The site on this target, a motility quorum-sensing regulator from Pseudomonadota, is a mostly helical surface where small nonpolar side chains and a leucine lie beside a serine, an aspartate and exposed backbone. A binder, here a nanobody, has to cover the greasy parts without leaving the polar groups stripped of water and unpaired.

Target sequence: MEKRTPHTRLHIVQGLVAAGKVKATNTALNGADDLGLTFDDMCSAILGLTAADFFKSMTTYNDHTVWQDVYRPKLSCGDVYLKLTVSNGVLIVSFKEK

Starting nanobody: QWQLVESGGGLVQAGGSLRLSCTASGFILASFHMGWYRQTAGNEREWVAFIFTNSRAYYADSVKGRFTISRDNAKNTVYLQMNSLKPEDTAVYYCAALSSNTMEILHWGQGTPVTVSS

Co-folded model of the target and the binder:
Amino acid sequence: MEKRTPHTRLHIVQGLVAAGKVKATNTALNGADDLGLTFDDMCSAILGLTAADFFKSMTTYNDHTVWQDVYRPKLSCGDVYLKLTVSNGVLIVSFKEK
Amino acid sequence: QWQLVESGGGLVQAGGSLRLSCTASGFILASFHMGWYRQTAGNEREWVAFIFTNSRAYYADSVKGRFTISRDNAKNTVYLQMNSLKPEDTAVYYCAALSSNTMEILHWGQGTPVTVSS
């Protein structure tokens, strides 16, 4: 399923990241590394997001109750596809070239 | 042994300015990300501003254009310049030091109260 509104408001996401409640999957870490970026750079990208960067929210294939928010920020390394989910904290699920 | 001490809070009229300082002792501030947070009675602390070890700075929407975070690593100090203050900015302001690898908050300051009168 997809929708055109964030499942978690951006300021809540950014607040969790700024409080250290953030992790990344191996997929996201590898994607960032392919762009020459670190976990710290992924956190910086989230803190720099605006509402205009939001693309869509979508459910996972295996669980339609789990929503993932997708952003497409323009970074110095290029345009990025950033997917995250929120439960107790932020999980960066994907971070890659658009 | 490790401390963060905030200063510069006080009473100010709406439209005024304050500069908060947060000085570290017992550790090298340059090795940490630094943040400013604020709390009103009965509410959770909210993020205000964040500065990375490389001096990249980010702000909550409610303070963008009015507040500026900066760091002076030689003085082991981080600052929050607060301009165009509003009564809604009334809170206790806290600084925090975060791990540059995990983003975990490792140290909090004691807080400095700011009151903005109308």

All structures and outcomes here come from computation, not measurement. Numbering is sequential along each chain and follows no antibody scheme. Mutated residues are the binder's, and the residues they contact are the target's. Each mutant is built on and compared with the reference, the best design so far.

## Mutant 1

Problem: Framework Tyr58 hydrogen-bonds to target Ser44 and rests against it, Leu47 and Gly48. Is binding predicted to improve with Tyr58 to His?

Solution: Yes, greatly, and this becomes the reference. Histidine keeps the Ser44 and Leu47 contacts and adds hydrogen bonds to the backbone of Ser44 and Gly48. Its ring nitrogens probably suit this stretch of helix.

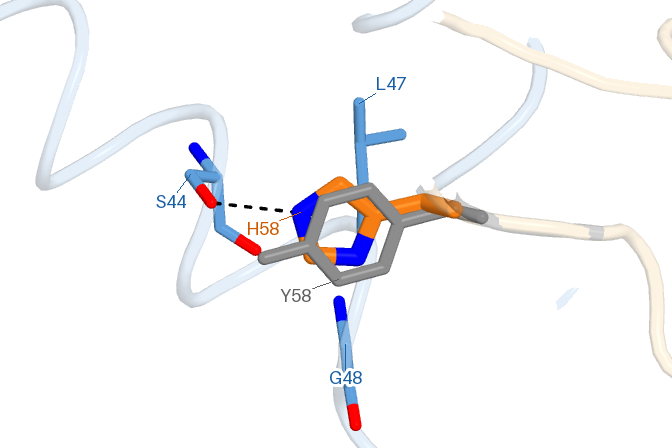
Tyr58 to His, with the old side chain gray, the new one orange, and target Ser44, Leu47 and Gly48 blue. Throughout, dashed lines are the polar contacts of just the one model drawn; only those that persist from model to model count as bonds in the text.

## Mutant 2

Problem: In CDR3, Met103 lies against target Val17, Gly20, Val22 and Cys43, with a backbone-to-backbone hydrogen bond to Gly20. Does Met103 to Glu impair predicted binding?

Solution: Yes, severely. No reliable pose emerges, plausibly because burying a charge in this nonpolar patch is costly.

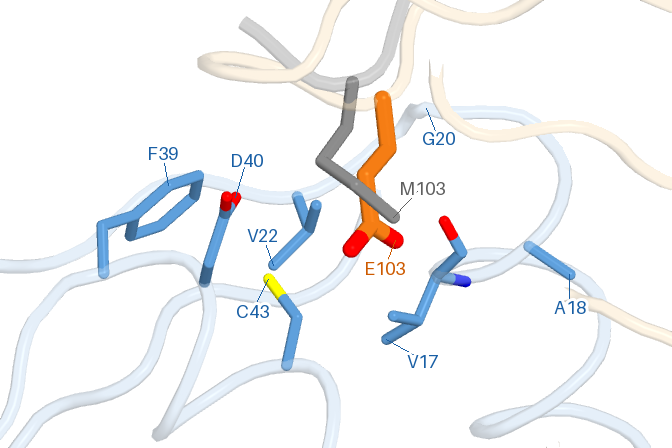
Met103 to Glu, laid onto the reference pose, near target Val17, Gly20, Val22 and Cys43.

## Mutant 3

Problem: In CDR2, Phe52 covers target Asp40, Cys43, Ser44 and Leu47. Is the Phe52 to His mutant predicted to bind more strongly?

Solution: No, it appears to bind far more weakly, and its placement is uncertain. A smaller, more polar ring may cover this helix face poorly.

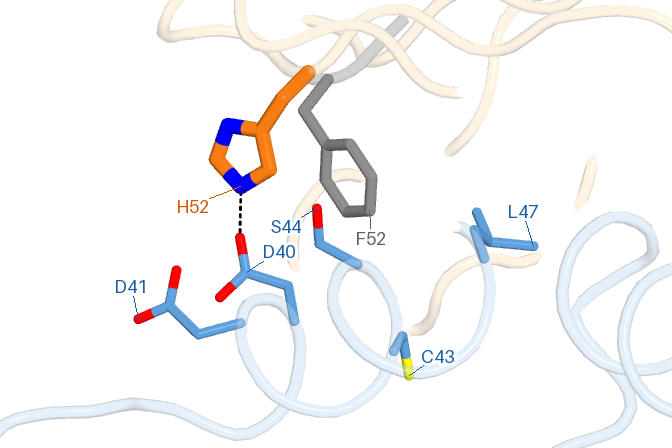
Phe52 to His, with target Asp40, Cys43, Ser44 and Leu47.

## Mutant 4

Problem: Phe52 to Lys replaces the same ring: good idea or bad idea for binding?

Solution: Bad idea; predicted binding drops sharply, leaving no dependable pose. Lysine could in principle pair with target Asp40, but that apparently cannot replace aromatic packing.

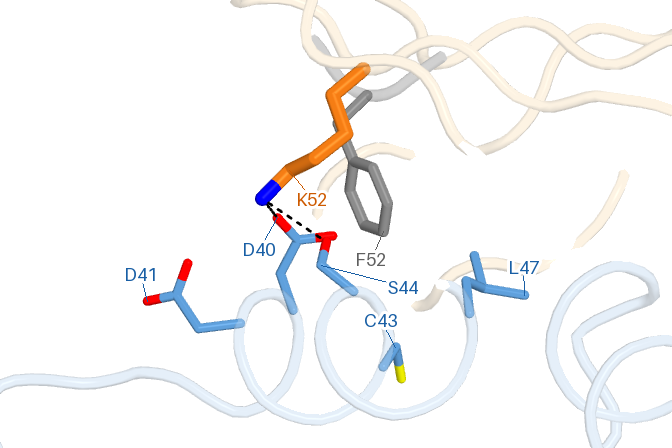
Phe52 to Lys, with target Asp40, Cys43, Ser44 and Leu47.

## Mutant 5

Problem: In CDR3, Leu98 only grazes target Ala18 and Gly20. I need a binder at least as good as the reference. Does Leu98 to His clear that bar?

Solution: Yes, it is predicted to surpass it and is carried forward. Histidine hydrogen-bonds to the Ala18 backbone and settles against Ala19. This closer fit seems to outweigh the loss of binder Met103's backbone bond to Gly20.

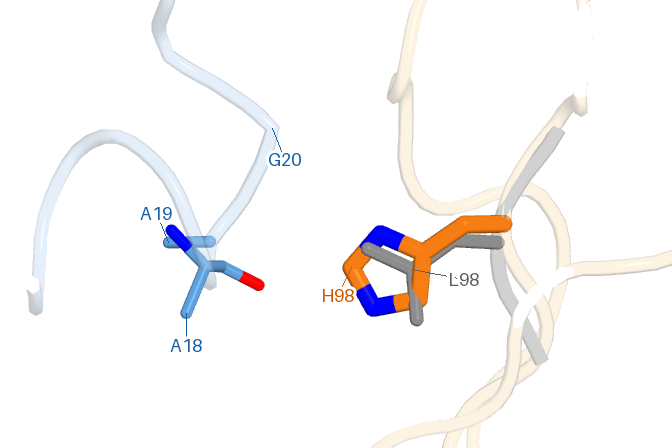
Leu98 to His, with target Ala18, Ala19 and Gly20.

## Mutant 6

Problem: Phe32 in CDR1 has no lasting target contact, while Arg56 in CDR2 hydrogen-bonds to Ser44. Would Phe32 to His plus Arg56 to Val disrupt binding?

Solution: No, the pair enhances predicted binding, and both join the reference. His32 makes no steady contact either, and Val56 only brushes Ser44. The contacts do not explain the gain, and neither mutation can be credited alone.

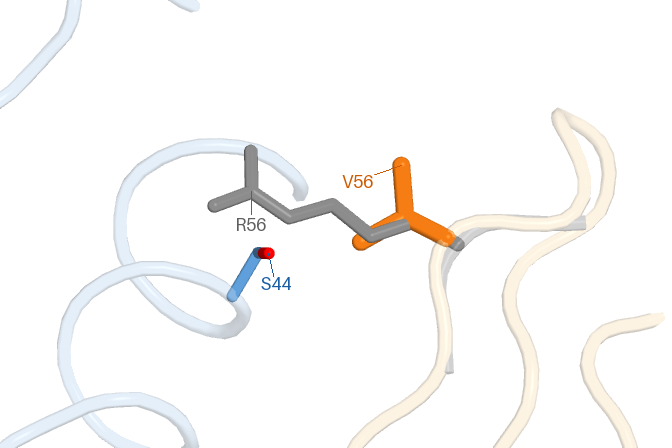
Arg56 to Val, with target Ser44.

## Mutant 7

Problem: Phe52 still covers target Asp40, Cys43, Ser44 and Leu47. Does the nanobody bind better with Phe52 to Tyr?

Solution: No, the prediction is far worse. Tyrosine hydrogen-bonds to the backbone of Asp40 and Ser44 but gives up Cys43 and Leu47, and binder His98 loses its packing against Ala19. The hydroxyl may pull the ring off its nonpolar seat.

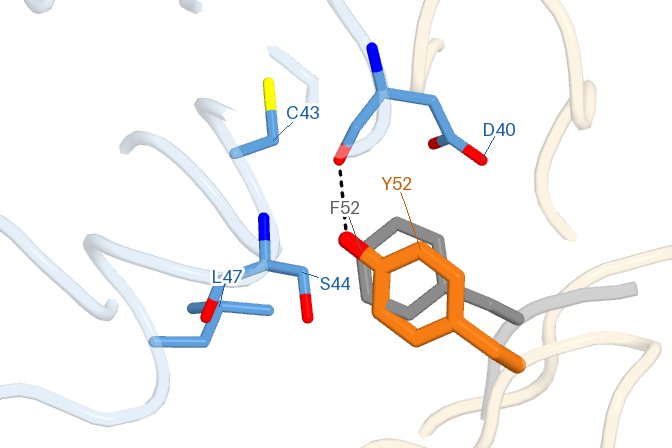
Phe52 to Tyr, with target Asp40, Cys43, Ser44 and Leu47.

## Mutant 8

Problem: In CDR3, His98 rests on target Ala19, and Thr102 skims Gly20, Val22 and Phe39. Does His98 to Tyr plus Thr102 to Gln impair binding?

Solution: Yes, predicted binding is badly impaired. Tyr98 bonds to the Ala18 backbone, Gln102 has no steady partner, and binder Met103 regains its Gly20 bond. However, binder Phe50, Phe52 and Ile105 lose their packing against Ala18, Leu47 and Ala19 respectively, suggesting that the pair unsettles the wider interface.

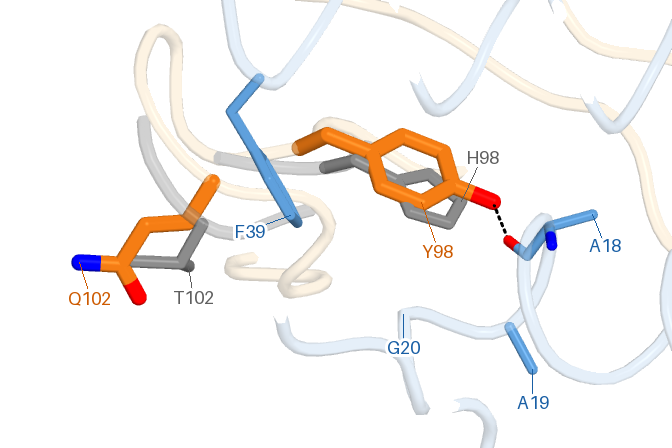
His98 to Tyr and Thr102 to Gln, with target Ala18, Ala19, Gly20 and Phe39.

## Mutant 9

Problem: Ser100 in CDR3 just reaches target Asp40. Is the Ser100 to Arg mutant predicted to bind more strongly?

Solution: No, it appears comparable, so serine stays. Arginine also only brushes Asp40, and opposite charges probably add little without close pairing.

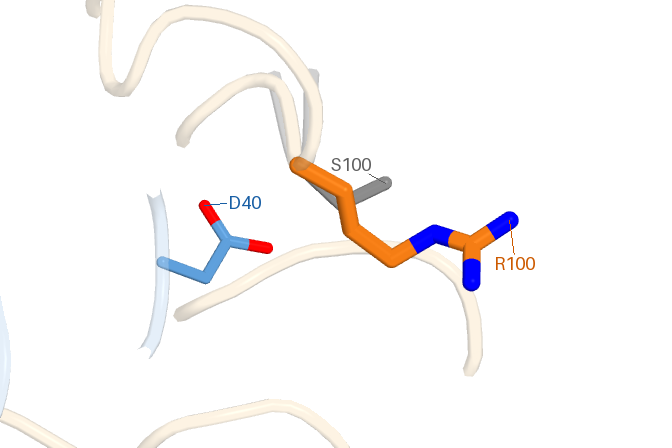
Ser100 to Arg, with target Asp40.

## Mutant 10

Problem: His58 hydrogen-bonds to target Ser44 and lies against it and Leu47. Is His58 to Trp a good or bad idea?

Solution: Neither, really. Predicted binding holds steady, and histidine stays. Tryptophan keeps the bonds to Ser44's side chain and backbone while leaning on Leu47 and Gly48. A ring NH, common to both residues, may be what matters.

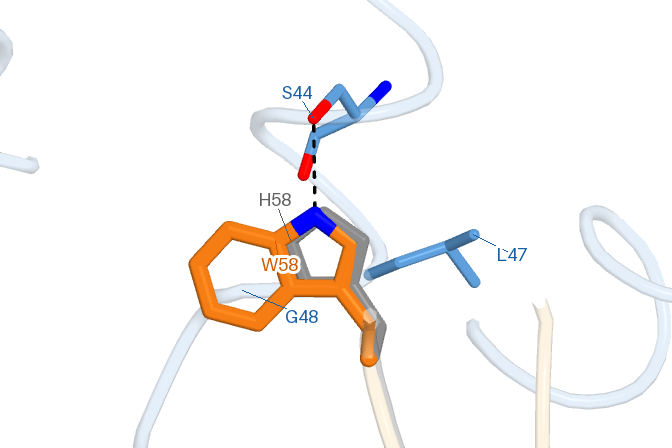
His58 to Trp, with target Ser44, Leu47 and Gly48.

## Mutant 11

Problem: Phe52 spans the target helix from Asp40 to Leu47, and CDR3's Ile105 rests on Ala19. Does Phe52 to His plus Ile105 to Trp at least match the reference?

Solution: No, it is predicted to fall far short, with no trustworthy pose. His52 is damaging alone in mutant 3, so this says little about Trp105.

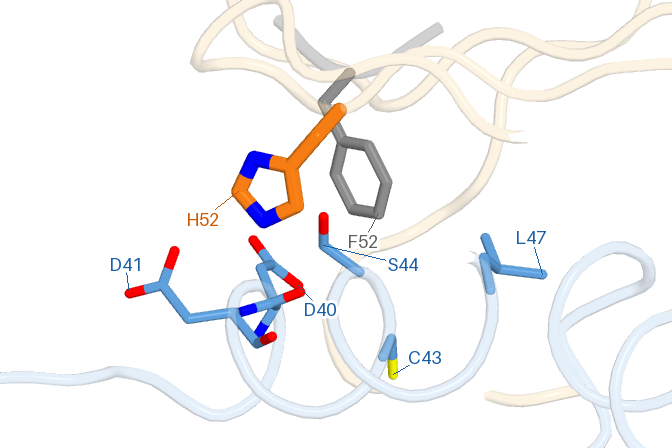
Phe52 to His, with target Asp40, Cys43, Ser44 and Leu47.

## Mutant 12

Problem: Framework Phe50 bridges target Ala18 and Leu47, while Ser100 grazes Asp40. Would Phe50 to Trp plus Ser100 to Asp disrupt binding?

Solution: Yes, modelled binding is heavily disrupted, and the pose is unresolved. Tryptophan may be too bulky, or aspartate may repel Asp40; the two effects cannot be separated.

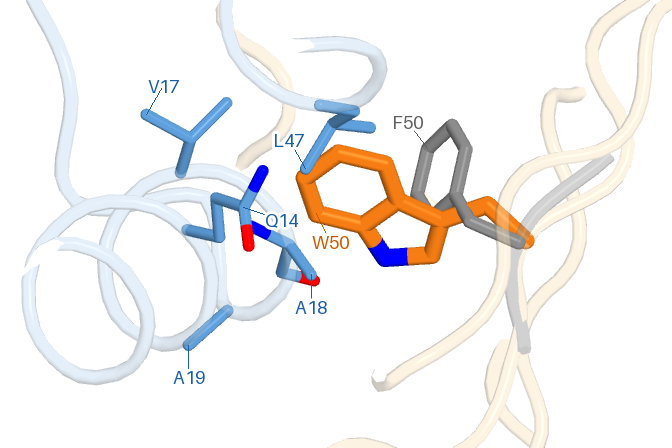
Phe50 to Trp, laid onto the reference pose, near target Gln14, Ala18 and Leu47.

## Mutant 13

Problem: Starting from those same contacts, is binding better with Phe50 to Asp plus Ser100 to Asn?

Solution: No, it is predicted to be much worse, with no convincing pose. A charge facing target Ala18 and Leu47 is the likelier cause, though Asn100 may contribute.

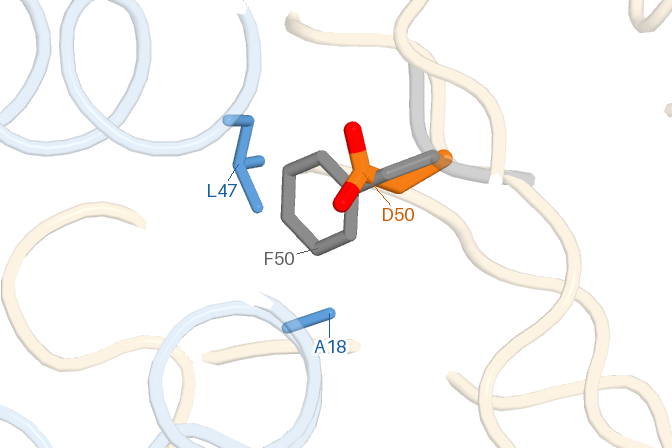
Phe50 to Asp, laid onto the reference pose, near target Ala18 and Leu47.

## Mutant 14

Problem: His58 engages target Ser44 and Leu47, and Ile105 meets Ala19. Does His58 to Asp plus Ile105 to Arg impair binding?

Solution: Yes, computed binding suffers greatly, and the nanobody cannot be placed reliably. Both mutations bring charge near nonpolar surface, and either could be responsible.

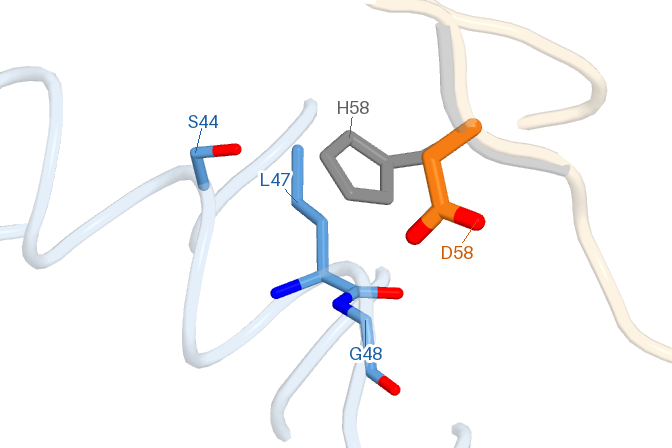
His58 to Asp, laid onto the reference pose, near target Ser44, Leu47 and Gly48.

## Mutant 15

Problem: Ile105 sits against target Ala19. Is the Ile105 to Pro mutant predicted to bind more strongly?

Solution: No, it looks about the same, and isoleucine stays. Proline only skims Ala19 and Gly20, suggesting that close packing from this position is dispensable.

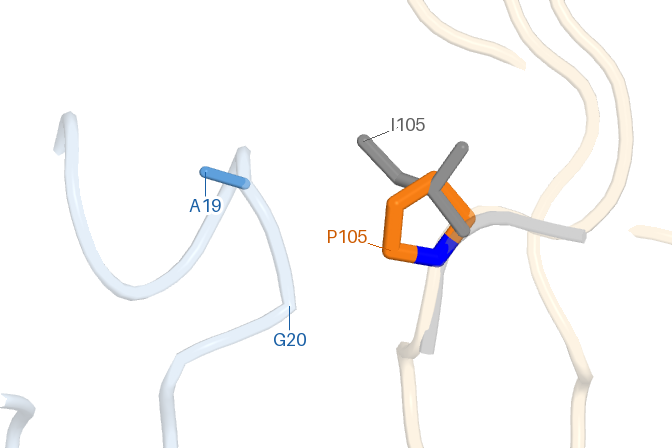
Ile105 to Pro, with target Ala19 and Gly20.

## Mutant 16

Problem: In CDR1, His33 lies against target Asp40 and hydrogen-bonds to it. His33 to Phe: good idea or bad?

Solution: Bad idea; predicted binding drops. Phenylalanine still touches Asp40, and binder His58 gains contact with Gly48, but the hydrogen bond is gone. The carboxylate probably needs a polar partner.

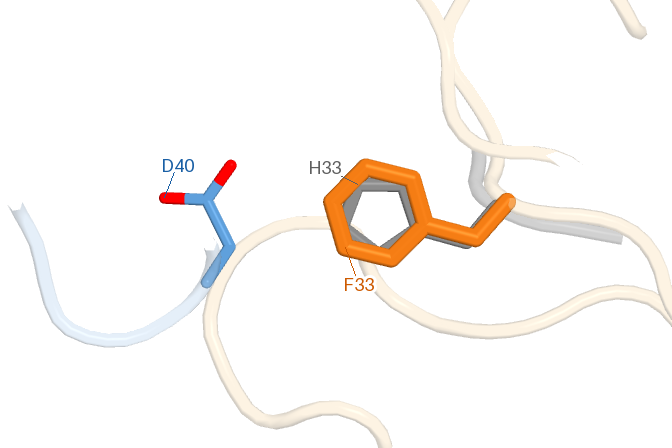
His33 to Phe, with target Asp40.

## Mutant 17

Problem: Met103 nestles among target Val17, Val22 and Cys43. Is Met103 to Tyr at least as good as the reference?

Solution: No, it is predicted to fall short. Tyrosine touches Gly20, Val22, Phe39, Asp40 and Cys43 but leaves Val17, and binder His33 loses its packing against Asp40. The rigid ring probably fits less well than flexible methionine.

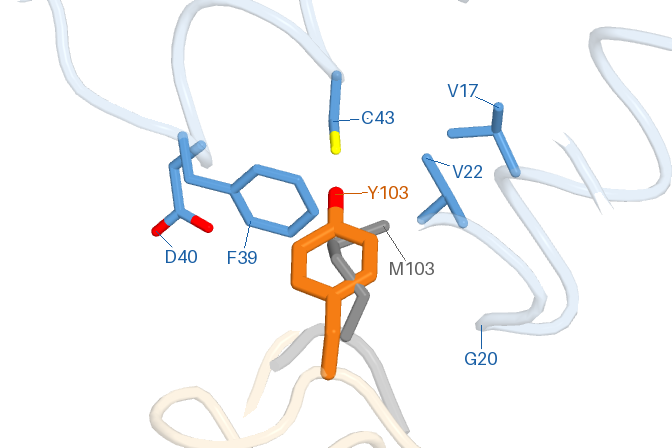
Met103 to Tyr, with target Val17, Gly20, Val22, Phe39, Asp40 and Cys43.

## What the target wants

The best design is mutant 6, which carries Tyr58 to His, Leu98 to His, Phe32 to His and Arg56 to Val. It is predicted to bind far better than the start, with a confidently modelled interface.

Final sequence: QWQLVESGGGLVQAGGSLRLSCTASGFILASHHMGWYRQTAGNEREWVAFIFTNSVAHYADSVKGRFTISRDNAKNTVYLQMNSLKPEDTAVYYCAAHSSNTMEILHWGQGTPVTVSS

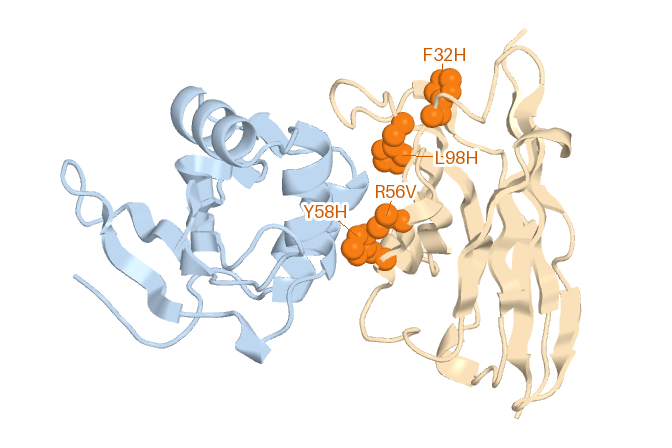
The final complex, with the target pale blue, the binder pale orange, and side chains that differ from the start as orange spheres.

The predictions favor a nonpolar core on the binder: Trp47 and Phe50 over target Ala18 and Leu47, Phe52 over Cys43 and Leu47, and Met103 against Val17, Val22 and Cys43. Around it they favor polar rings, with His33 bonding to Asp40, histidine or tryptophan at 58 bonding to Ser44, and His98 resting on Ala19. Binder Tyr37 bonds to the Ala18 backbone but, like Trp47, is never varied.

Binder positions 100 and 105 tolerate at least arginine and proline, respectively. The predictions argue against adding charge or bulk to the core, placing a polar ring at 52, or removing the hydrogen bond to target Asp40.